# Side-chain changes at a nanobody interface with Bacillus ComN

The surface of the Bacillus competence protein ComN covered by the nanobody was largely helical, with a mix of nonpolar and polar side chains, and was bordered by an acidic loop. All structures and binding effects were computed with a model, and none was measured.

Target sequence: MDKHPADLYKDHLKPFLLSKTEEFMVLGYDDIEIKELWSYLLNKKWKNKKDVQIHQLADDILTVKIGEFMNYATVESFKTSNLLDSPEGQDMLDELLK

Starting nanobody sequence: EVQLVESGGGLVQPGGSLRLSCAASGFTFSSYYMSWVRQAPGKGLEWIGRISSSGSTKYNPSLQSLVTISRDNSKNTLYLQMNSLRAEDTATYYCARSSSSSMMRLAYWGQGTTVTVSS

The predicted pose of the binder on its target:
């Protein structure tokens, strides 16, 4: 599996990731972990990003919208859910992957 | 075993209102955060919101003005009130159990109830 270009900057970006999770905590989302936020950034927001500049990445972190993050987290939860073991759940997964 | 059964879906006209129910069994309902999620035909999953064990709610900002989540722990039932429904609210609506104290780890889902908004 190829590493995402942004992985080279993760340590430098940690203060921004912490700041964002604290922002979410103030808004009442006190159970969001940095690893989940990073996964969203790599796999959804930056999925096709080839050229990276650290200030761009920092800005992207600080402007994450809670609704879009929660949609992503919901899909990840579905992938490990009881429903995926059923034919109905497999159909749902197929729709999500289109 | 954990079971979640949604009901109350159906056909409703634009501008209408609908209340969905989710009957829970097989676990201590009052100890868990609960969530509503929907999937419109051909679309991805959209998180609607969650309600804590004590009744505190959080909503997807895009839907916040249209929905209200409530729970009745004495009846082991979760509710979703939807108002001013539009065609784009046509979807299958699912309830799901979160862990008792963590983020949106939705390991247990119901089979869904379908809402169609059409004139």
């Amino acid at each position: 599996m190829d590493k995402h270009p942004a992985d080279l900057y993760k340590d430098h970006l940690k203060p921004f990731l912490l700041s964002k999770t604290e922002e979410f905590m103030v808004l009442g989302y006190d159970d969001i972990e940095i690893k989940e936020l990073w996964s969203y950034l790599l796999n959804k927001k930056w999925k096709n990003k080839k050229d990276v500049q650290i200030h761009q990445l920092a800005d992207d972190i600080l402007t994450v919208k809670i609704g879009e993050f929660m949609n992503y987290a919901t899909v990840e939860s579905f992938k490990t859910s009881n429903l995926l073991d059923s034919p109905e759940g497999q159909d749902m997964l197929d729709e999500l992957l289109k | 075993e954990v079971q979640l059964v949604e009901s109350g879906g159906g056909l409703v006209q634009p501008g209408g209102s609908l209340r969905l129910s989710c009957a829970a069994s097989g676990f201590t309902f009052s100890s868990y955060y609960m969530s509503w999620v929907r999937q419109a035909p051909g679309k991805g999953l959209e998180w609607i919101g969650r309600i804590s064990s004590s009744g505190s709610t959080k909503y997807n900002p895009s839907l916040q003005s249209l929905v209200t989540i409530s729970r009745d722990n004495s009846k082991n039932t979760l509710y979703l009130q939807m108002n001013s429904l539009r065609a784009e609210d046509t979807a299958t609506y699912y309830c799901a159990r979160s862990s008792s104290s963590s983020m949106m780890r939705l390991a247990y889902w119901g089979q869904g109830t379908t809402v169609t908004v059409s004139s």

Residues were numbered sequentially along each chain, without an antibody numbering scheme. In the starting complex, the binder's framework residues V37, L45, Y94 and W109 covered a patch formed by target T74, V75, F78, L83, M92 and L96. CDR2 faced the loop from target G28 to D31, while CDR3 reached from that loop to target S77 and N82. Each round made changes to the best design so far, called the parent, and was compared with it.

## CDR3 along the target helix, with its CDR2 neighbours

In round 1, scoring A107Y/Y108H suggested essentially unchanged binding to the target. Binder Y107 kept the alanine's main-chain hydrogen bond with target N82 and added contact with target T80 and S81. H108, however, only grazed target N82, against which the tyrosine had rested. The gain and loss may have cancelled, or both may have mattered little. The parent was retained.

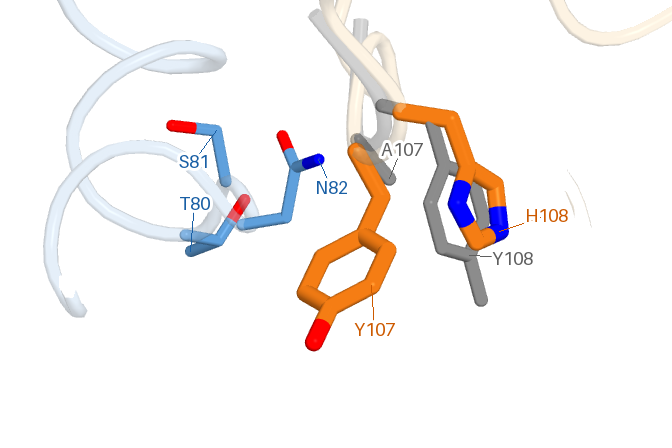
A107Y/Y108H beside target T80, S81 and N82, with old side chains in gray, new ones in orange and target residues in blue. Each close-up shows one of several predicted models, with close polar atoms joined by dashes; the description keeps to bonds found in a majority of the models.

The main point about S101R/L106Y, in round 2, was that it left the predicted interaction about the same. Like the serine before it, R101 made only marginal contact with target D31, so the added positive charge produced no salt bridge. Y106 preserved the leucine's packing and backbone hydrogen bond with target S77 and also reached target T74. The extra contact brought no evident benefit, and neither change was kept.

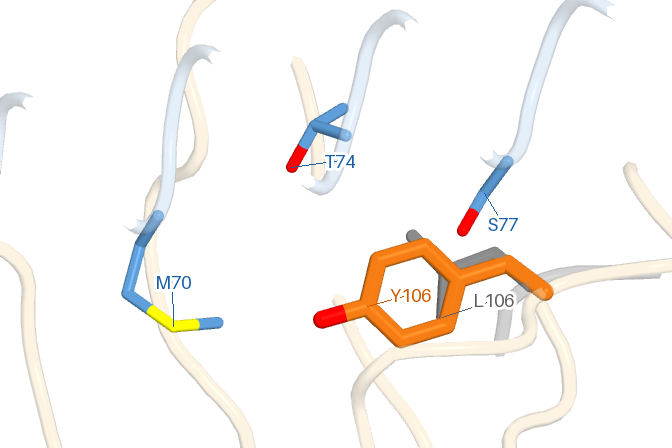
L106Y with target M70, T74 and S77.

As a variant of the parent, R50K/L106V in round 3 was predicted to be a far weaker binder and was dropped. R50 had formed a salt bridge with target D31 and a hydrogen bond to the backbone of target G28, while L106 had lain against target S77. The variant could not be placed reliably, leaving its contacts unknown. Lysine lacks arginine's broad hydrogen-bonding group, and valine is shorter than leucine and branches nearer the backbone, so either change could have been responsible.

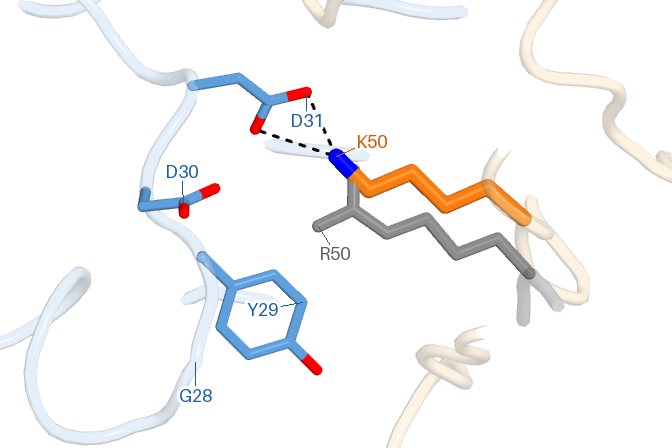
R50K with target G28, Y29, D30 and D31.

Given R105F/L106M in round 4, the binder was expected to bind the target much as before. Position 105 only skimmed target S77, whether it held arginine or phenylalanine. M106 maintained the leucine's contacts with target S77 and extended to target T74, suggesting that another long, nonpolar side chain could serve there. The parent stayed in place.

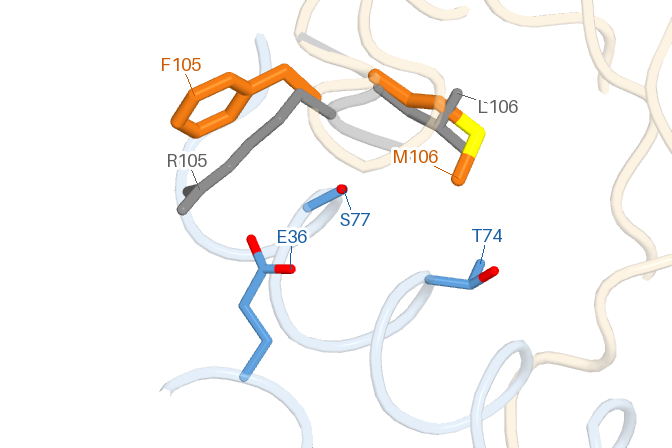
R105F/L106M with target E36, T74 and S77.

## The acidic loop and the nonpolar patch beside it

With the parent as the baseline, K58F/M104R in round 5 lowered predicted affinity and was discarded. K58 had hydrogen-bonded to the backbone of target L27 and lain along target G28 and Y29, while M104 had contacted target M70. A phenylalanine side chain cannot donate that bond, and arginine would bring a charge to a nonpolar contact. Both explanations remained tentative because the modelled arrangement was uncertain.

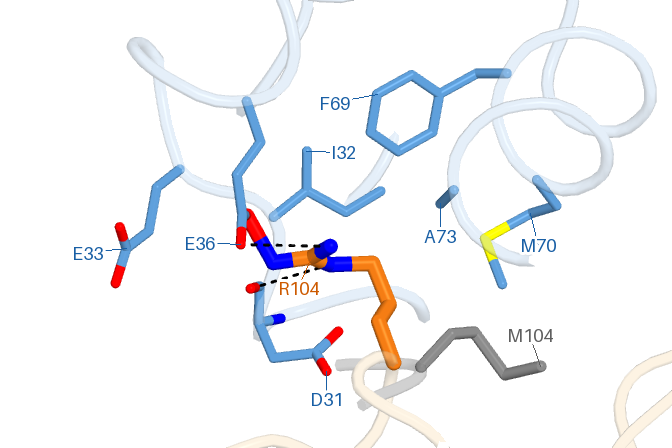
M104R with target D31, I32, E33, E36, F69, M70 and A73.

When M104N/L106T was made in round 6, computed binding fell sharply, and the parent was kept. The old side chains had supplied nonpolar surface against target M70 and S77, respectively, and both replacements were shorter and more polar. Lost packing was therefore a plausible cause, although there was no dependable structure in which to check it.

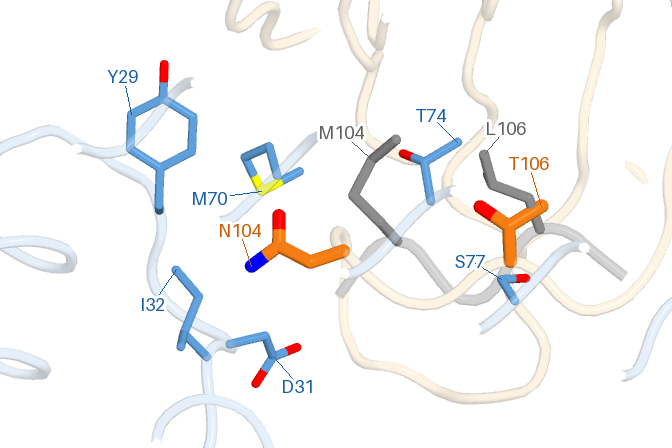
M104N/L106T with target Y29, D31, I32, M70, T74 and S77.

Scoring M103S in round 7 suggested better binding to the target. The methionine had leaned against target E36 and bonded to target D31 through its backbone, whereas serine offered D31 a side-chain hydrogen bond. A small hydroxyl group probably suited these acidic surroundings better than a long nonpolar chain. Elsewhere, binder M104 gained contact with target I32, binder Q39 with target E95, and binder W109 with target M92. This variant became the parent.

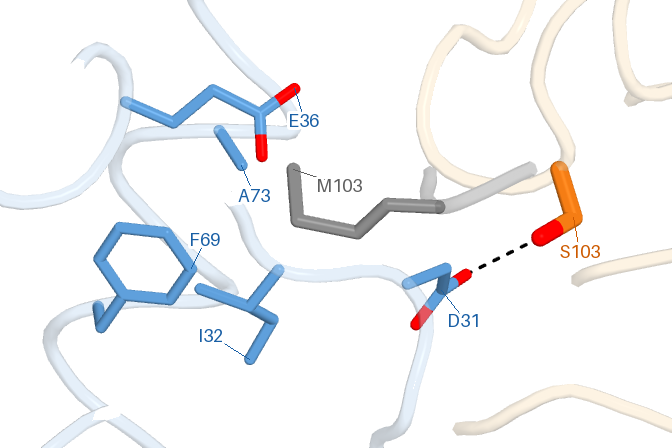
M103S with target D31, I32, E36, F69 and A73.

## The flanks at target Y29 and N82

For Y59N/Y108W in round 8, the finding was that the modelled interaction stayed about as strong. Position 59 bonded to target Y29 through its backbone, which asparagine also managed, and W108 rested on target N82 as the tyrosine had. Binder R50 traded its salt bridge with target D31 for a hydrogen bond to target G28, and binder M104 exchanged target D31 and I32 for A73. These shifts apparently balanced, and the changes were not carried forward.

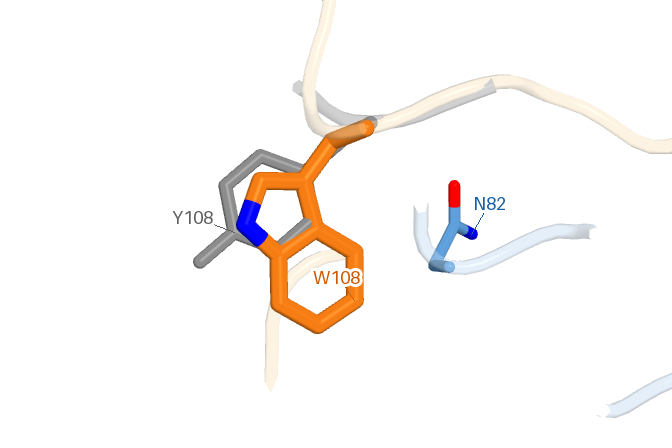
Y108W beside target N82.

As a variant of the same parent, Y59L/L106F in round 9 was a weaker binder in the prediction and was set aside. L59 no longer held the backbone hydrogen bond to target Y29, a hint that even main-chain contacts can depend on the side chain. F106 kept its backbone bond to target S77 but lost the leucine's packing there. Binder M104 also lost its bond to target S77, and binder Y108 its contact with target N82. Since tyrosine had been tolerated at 106, an aromatic ring alone was an unlikely explanation.

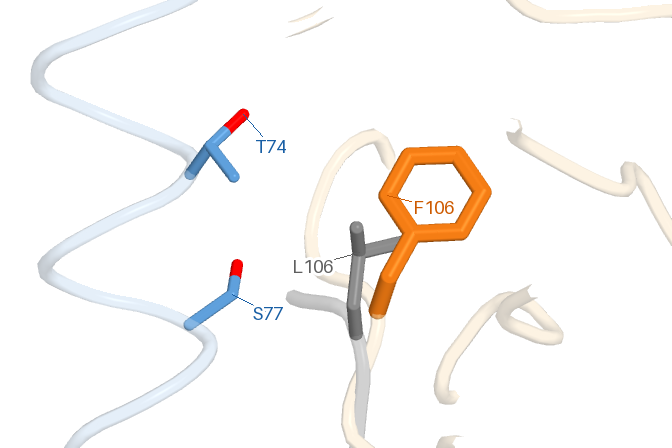
L106F with target T74 and S77.

Once given S103N/Y108S in round 10, the binder was expected to bind less well, so the parent stood. Asparagine reduced the serine's hydrogen bond with target D31 to a glancing contact, and S108 lost the tyrosine's hold on target N82. The backbone bonds from binder M104 to target S77 and from binder A107 to target N82 also disappeared. CDR3 seemed to have loosened at both ends, though the share due to each change was unresolved.

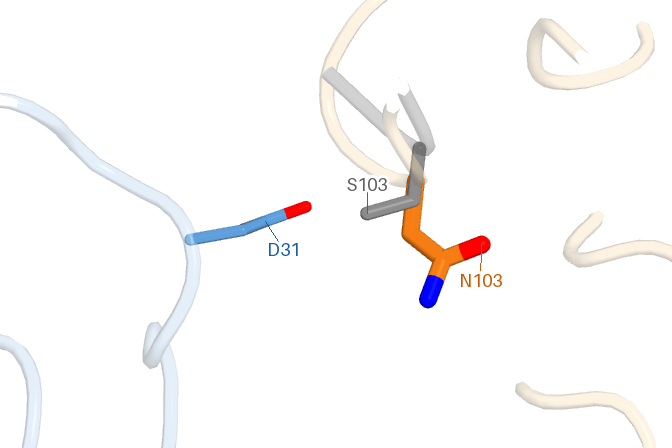
S103N beside target D31.

## CDR2 and CDR3 around target D31

Relative to the parent, K58N/S103Y in round 11 raised predicted affinity. N58 stayed against target Y29 but gave up the lysine's contacts with target L27 and G28. Y103 lay against target D31 in place of the serine's hydrogen bond, and binder Q39 lost contact with target E95. These contacts did not explain the improvement, and neither change could be credited alone. Both were carried into the new parent.

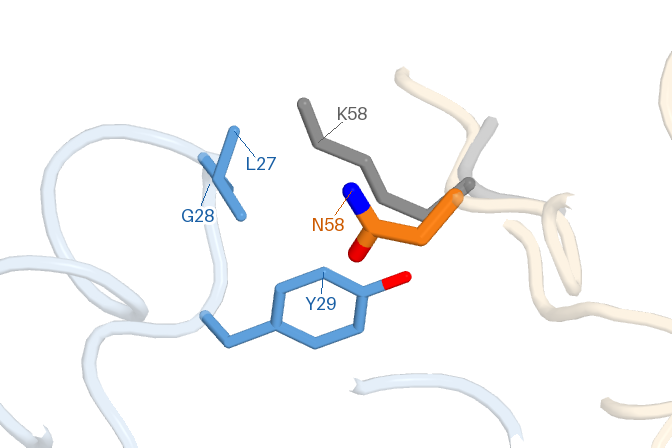
K58N with target L27, G28 and Y29.

Making M104I in round 12 left computed binding roughly where it was. In this parent, the methionine touched target D31, I32, F69 and M70. Isoleucine retained target F69 and M70 and added E36, although the backbone bonds from binder 104 to target S77 and from binder A107 to target N82 were lost. Nonpolar contact with target F69 and M70 thus appeared achievable with either side chain. The parent kept M104.

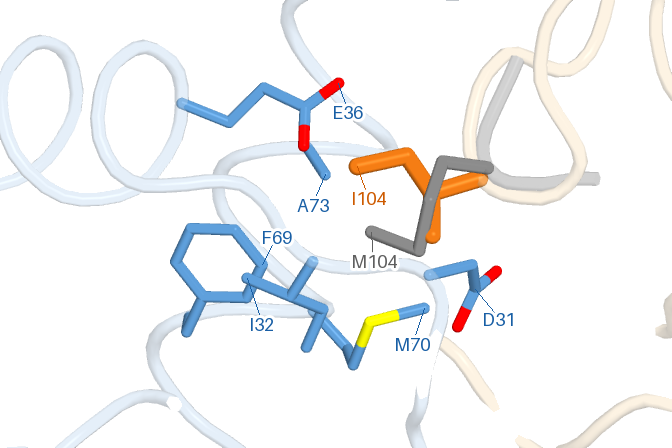
M104I with target D31, I32, E36, F69, M70 and A73.

In round 13, scoring R50H/M104D suggested far poorer binding, and the variant was rejected. H50 sat against target Y29 without replacing the arginine's salt bridge to target D31. D104 gave up the methionine's packing and brought a negative charge close to target E36. Removing a positive charge and adding a negative one probably both worked against this acidic surface.

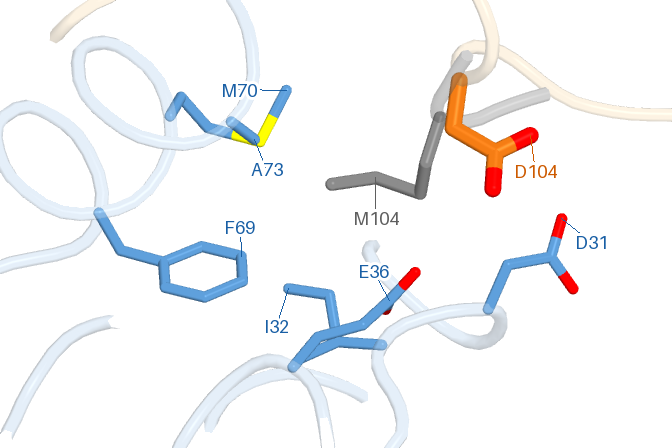
M104D with target D31, I32, E36, F69, M70 and A73.

The key result for M104Y/L106T in round 14 was a greatly weakened predicted interaction, which left the parent unchanged. Y104 covered the methionine's packing partners plus target E36 and A73. T106 kept the backbone bond to target S77 but moved its packing to target F78, and binder R105 gained a salt bridge with target E36. In the framework, however, binder G42, L45 and Y94 lost contacts with target E95, T74 and L83, respectively. The altered loop may have gained local contacts at the cost of the framework's fit.

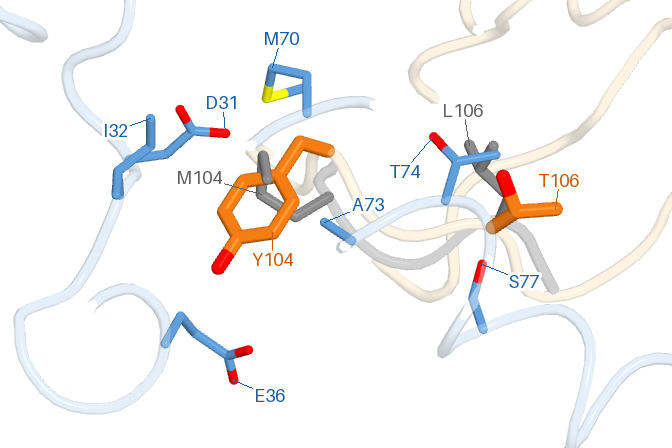
M104Y/L106T with target D31, I32, E36, M70, A73, T74 and S77.

The Y103N/L106A variant of round 15 was modelled as a much weaker binder than the parent and was not kept. Y103 had touched target D31 and L106 had engaged target S77, but neither replacement made a consistent contact. The same framework contacts were lost as in round 14. Both variants had a shortened side chain at 106, which suggested, without isolating the effect, that bulk there helped seat the binder.

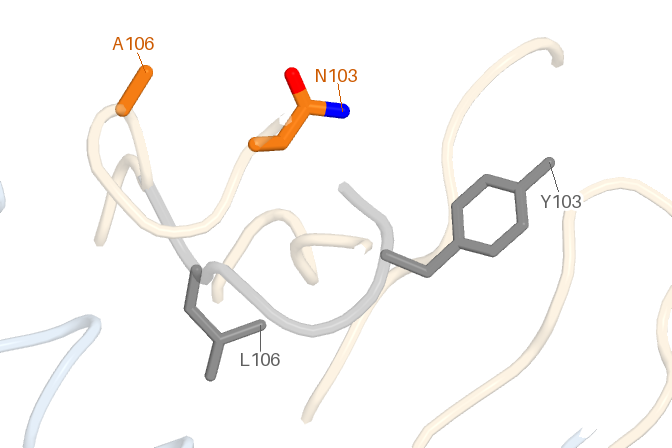
Y103N/L106A with the old binder superimposed on the new pose and no target residue near enough to draw.

Given S52K/Y103S in round 16, the binder was expected to bind the target better, and both changes were kept. S52 had made no stable contact, whereas the longer, positively charged lysine formed a salt bridge with target D30 and a hydrogen bond to the backbone of target G28. Binder R50 and N58 gained bonds to the backbones of target G28 and L27, respectively. S103 only brushed target D31, where the tyrosine had packed, and binder M104 gained contact with target E36 while losing its bond to target S77. The new charge pair was a plausible source of the gain, although S52K was not tested alone.

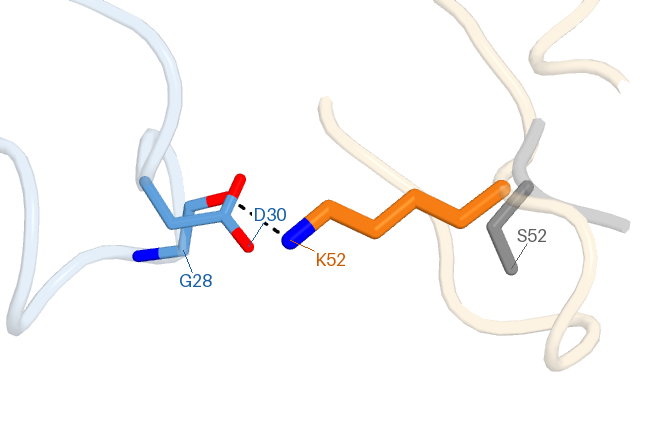
S52K with target G28 and D30.

## The interface as a whole

The highest-ranked design came from round 16 and differed from the start by S52K/K58N/M103S. It was predicted to bind far better than the starting nanobody, and its interface was modelled with confidence.

Final nanobody sequence: EVQLVESGGGLVQPGGSLRLSCAASGFTFSSYYMSWVRQAPGKGLEWIGRIKSSGSTNYNPSLQSLVTISRDNSKNTLYLQMNSLRAEDTATYYCARSSSSSSMRLAYWGQGTTVTVSS

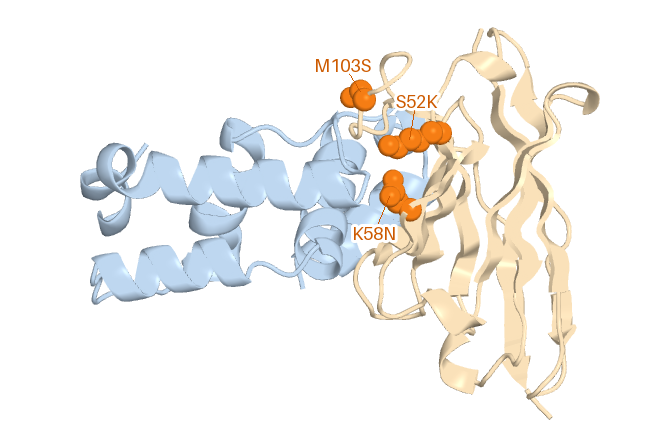
The whole final complex, with the target in pale blue, the binder in pale orange and the side chains that differ from the start as orange spheres.

The predictions favored a binder that combined nonpolar coverage of the target's helices with positive charge at its acidic loop. Binder V37, L45, W47, Y94 and W109 supplied much of the coverage, though none was varied. In CDR2, the preferred combination was R50 and K52 facing target D31 and D30, with N58 alongside target Y29. In CDR3, serine at 103 was the only change shown to help in isolation, although tyrosine also appeared in an improved pair. Position 104 suited a medium-sized nonpolar residue, methionine or isoleucine, against target F69 and M70. Position 106 accepted leucine, methionine or tyrosine near target S77, and position 108 accepted several aromatic side chains near target N82.

The predictions disfavored variants with lysine or histidine at 50, asparagine at 103, a charged residue, asparagine or tyrosine at 104, or serine at 108, as well as the Y59L/L106F pair. Each of these cautions rested on paired changes. The most often repeated was to avoid a short side chain at 106, since every variant with valine, threonine or alanine there was predicted to bind far worse.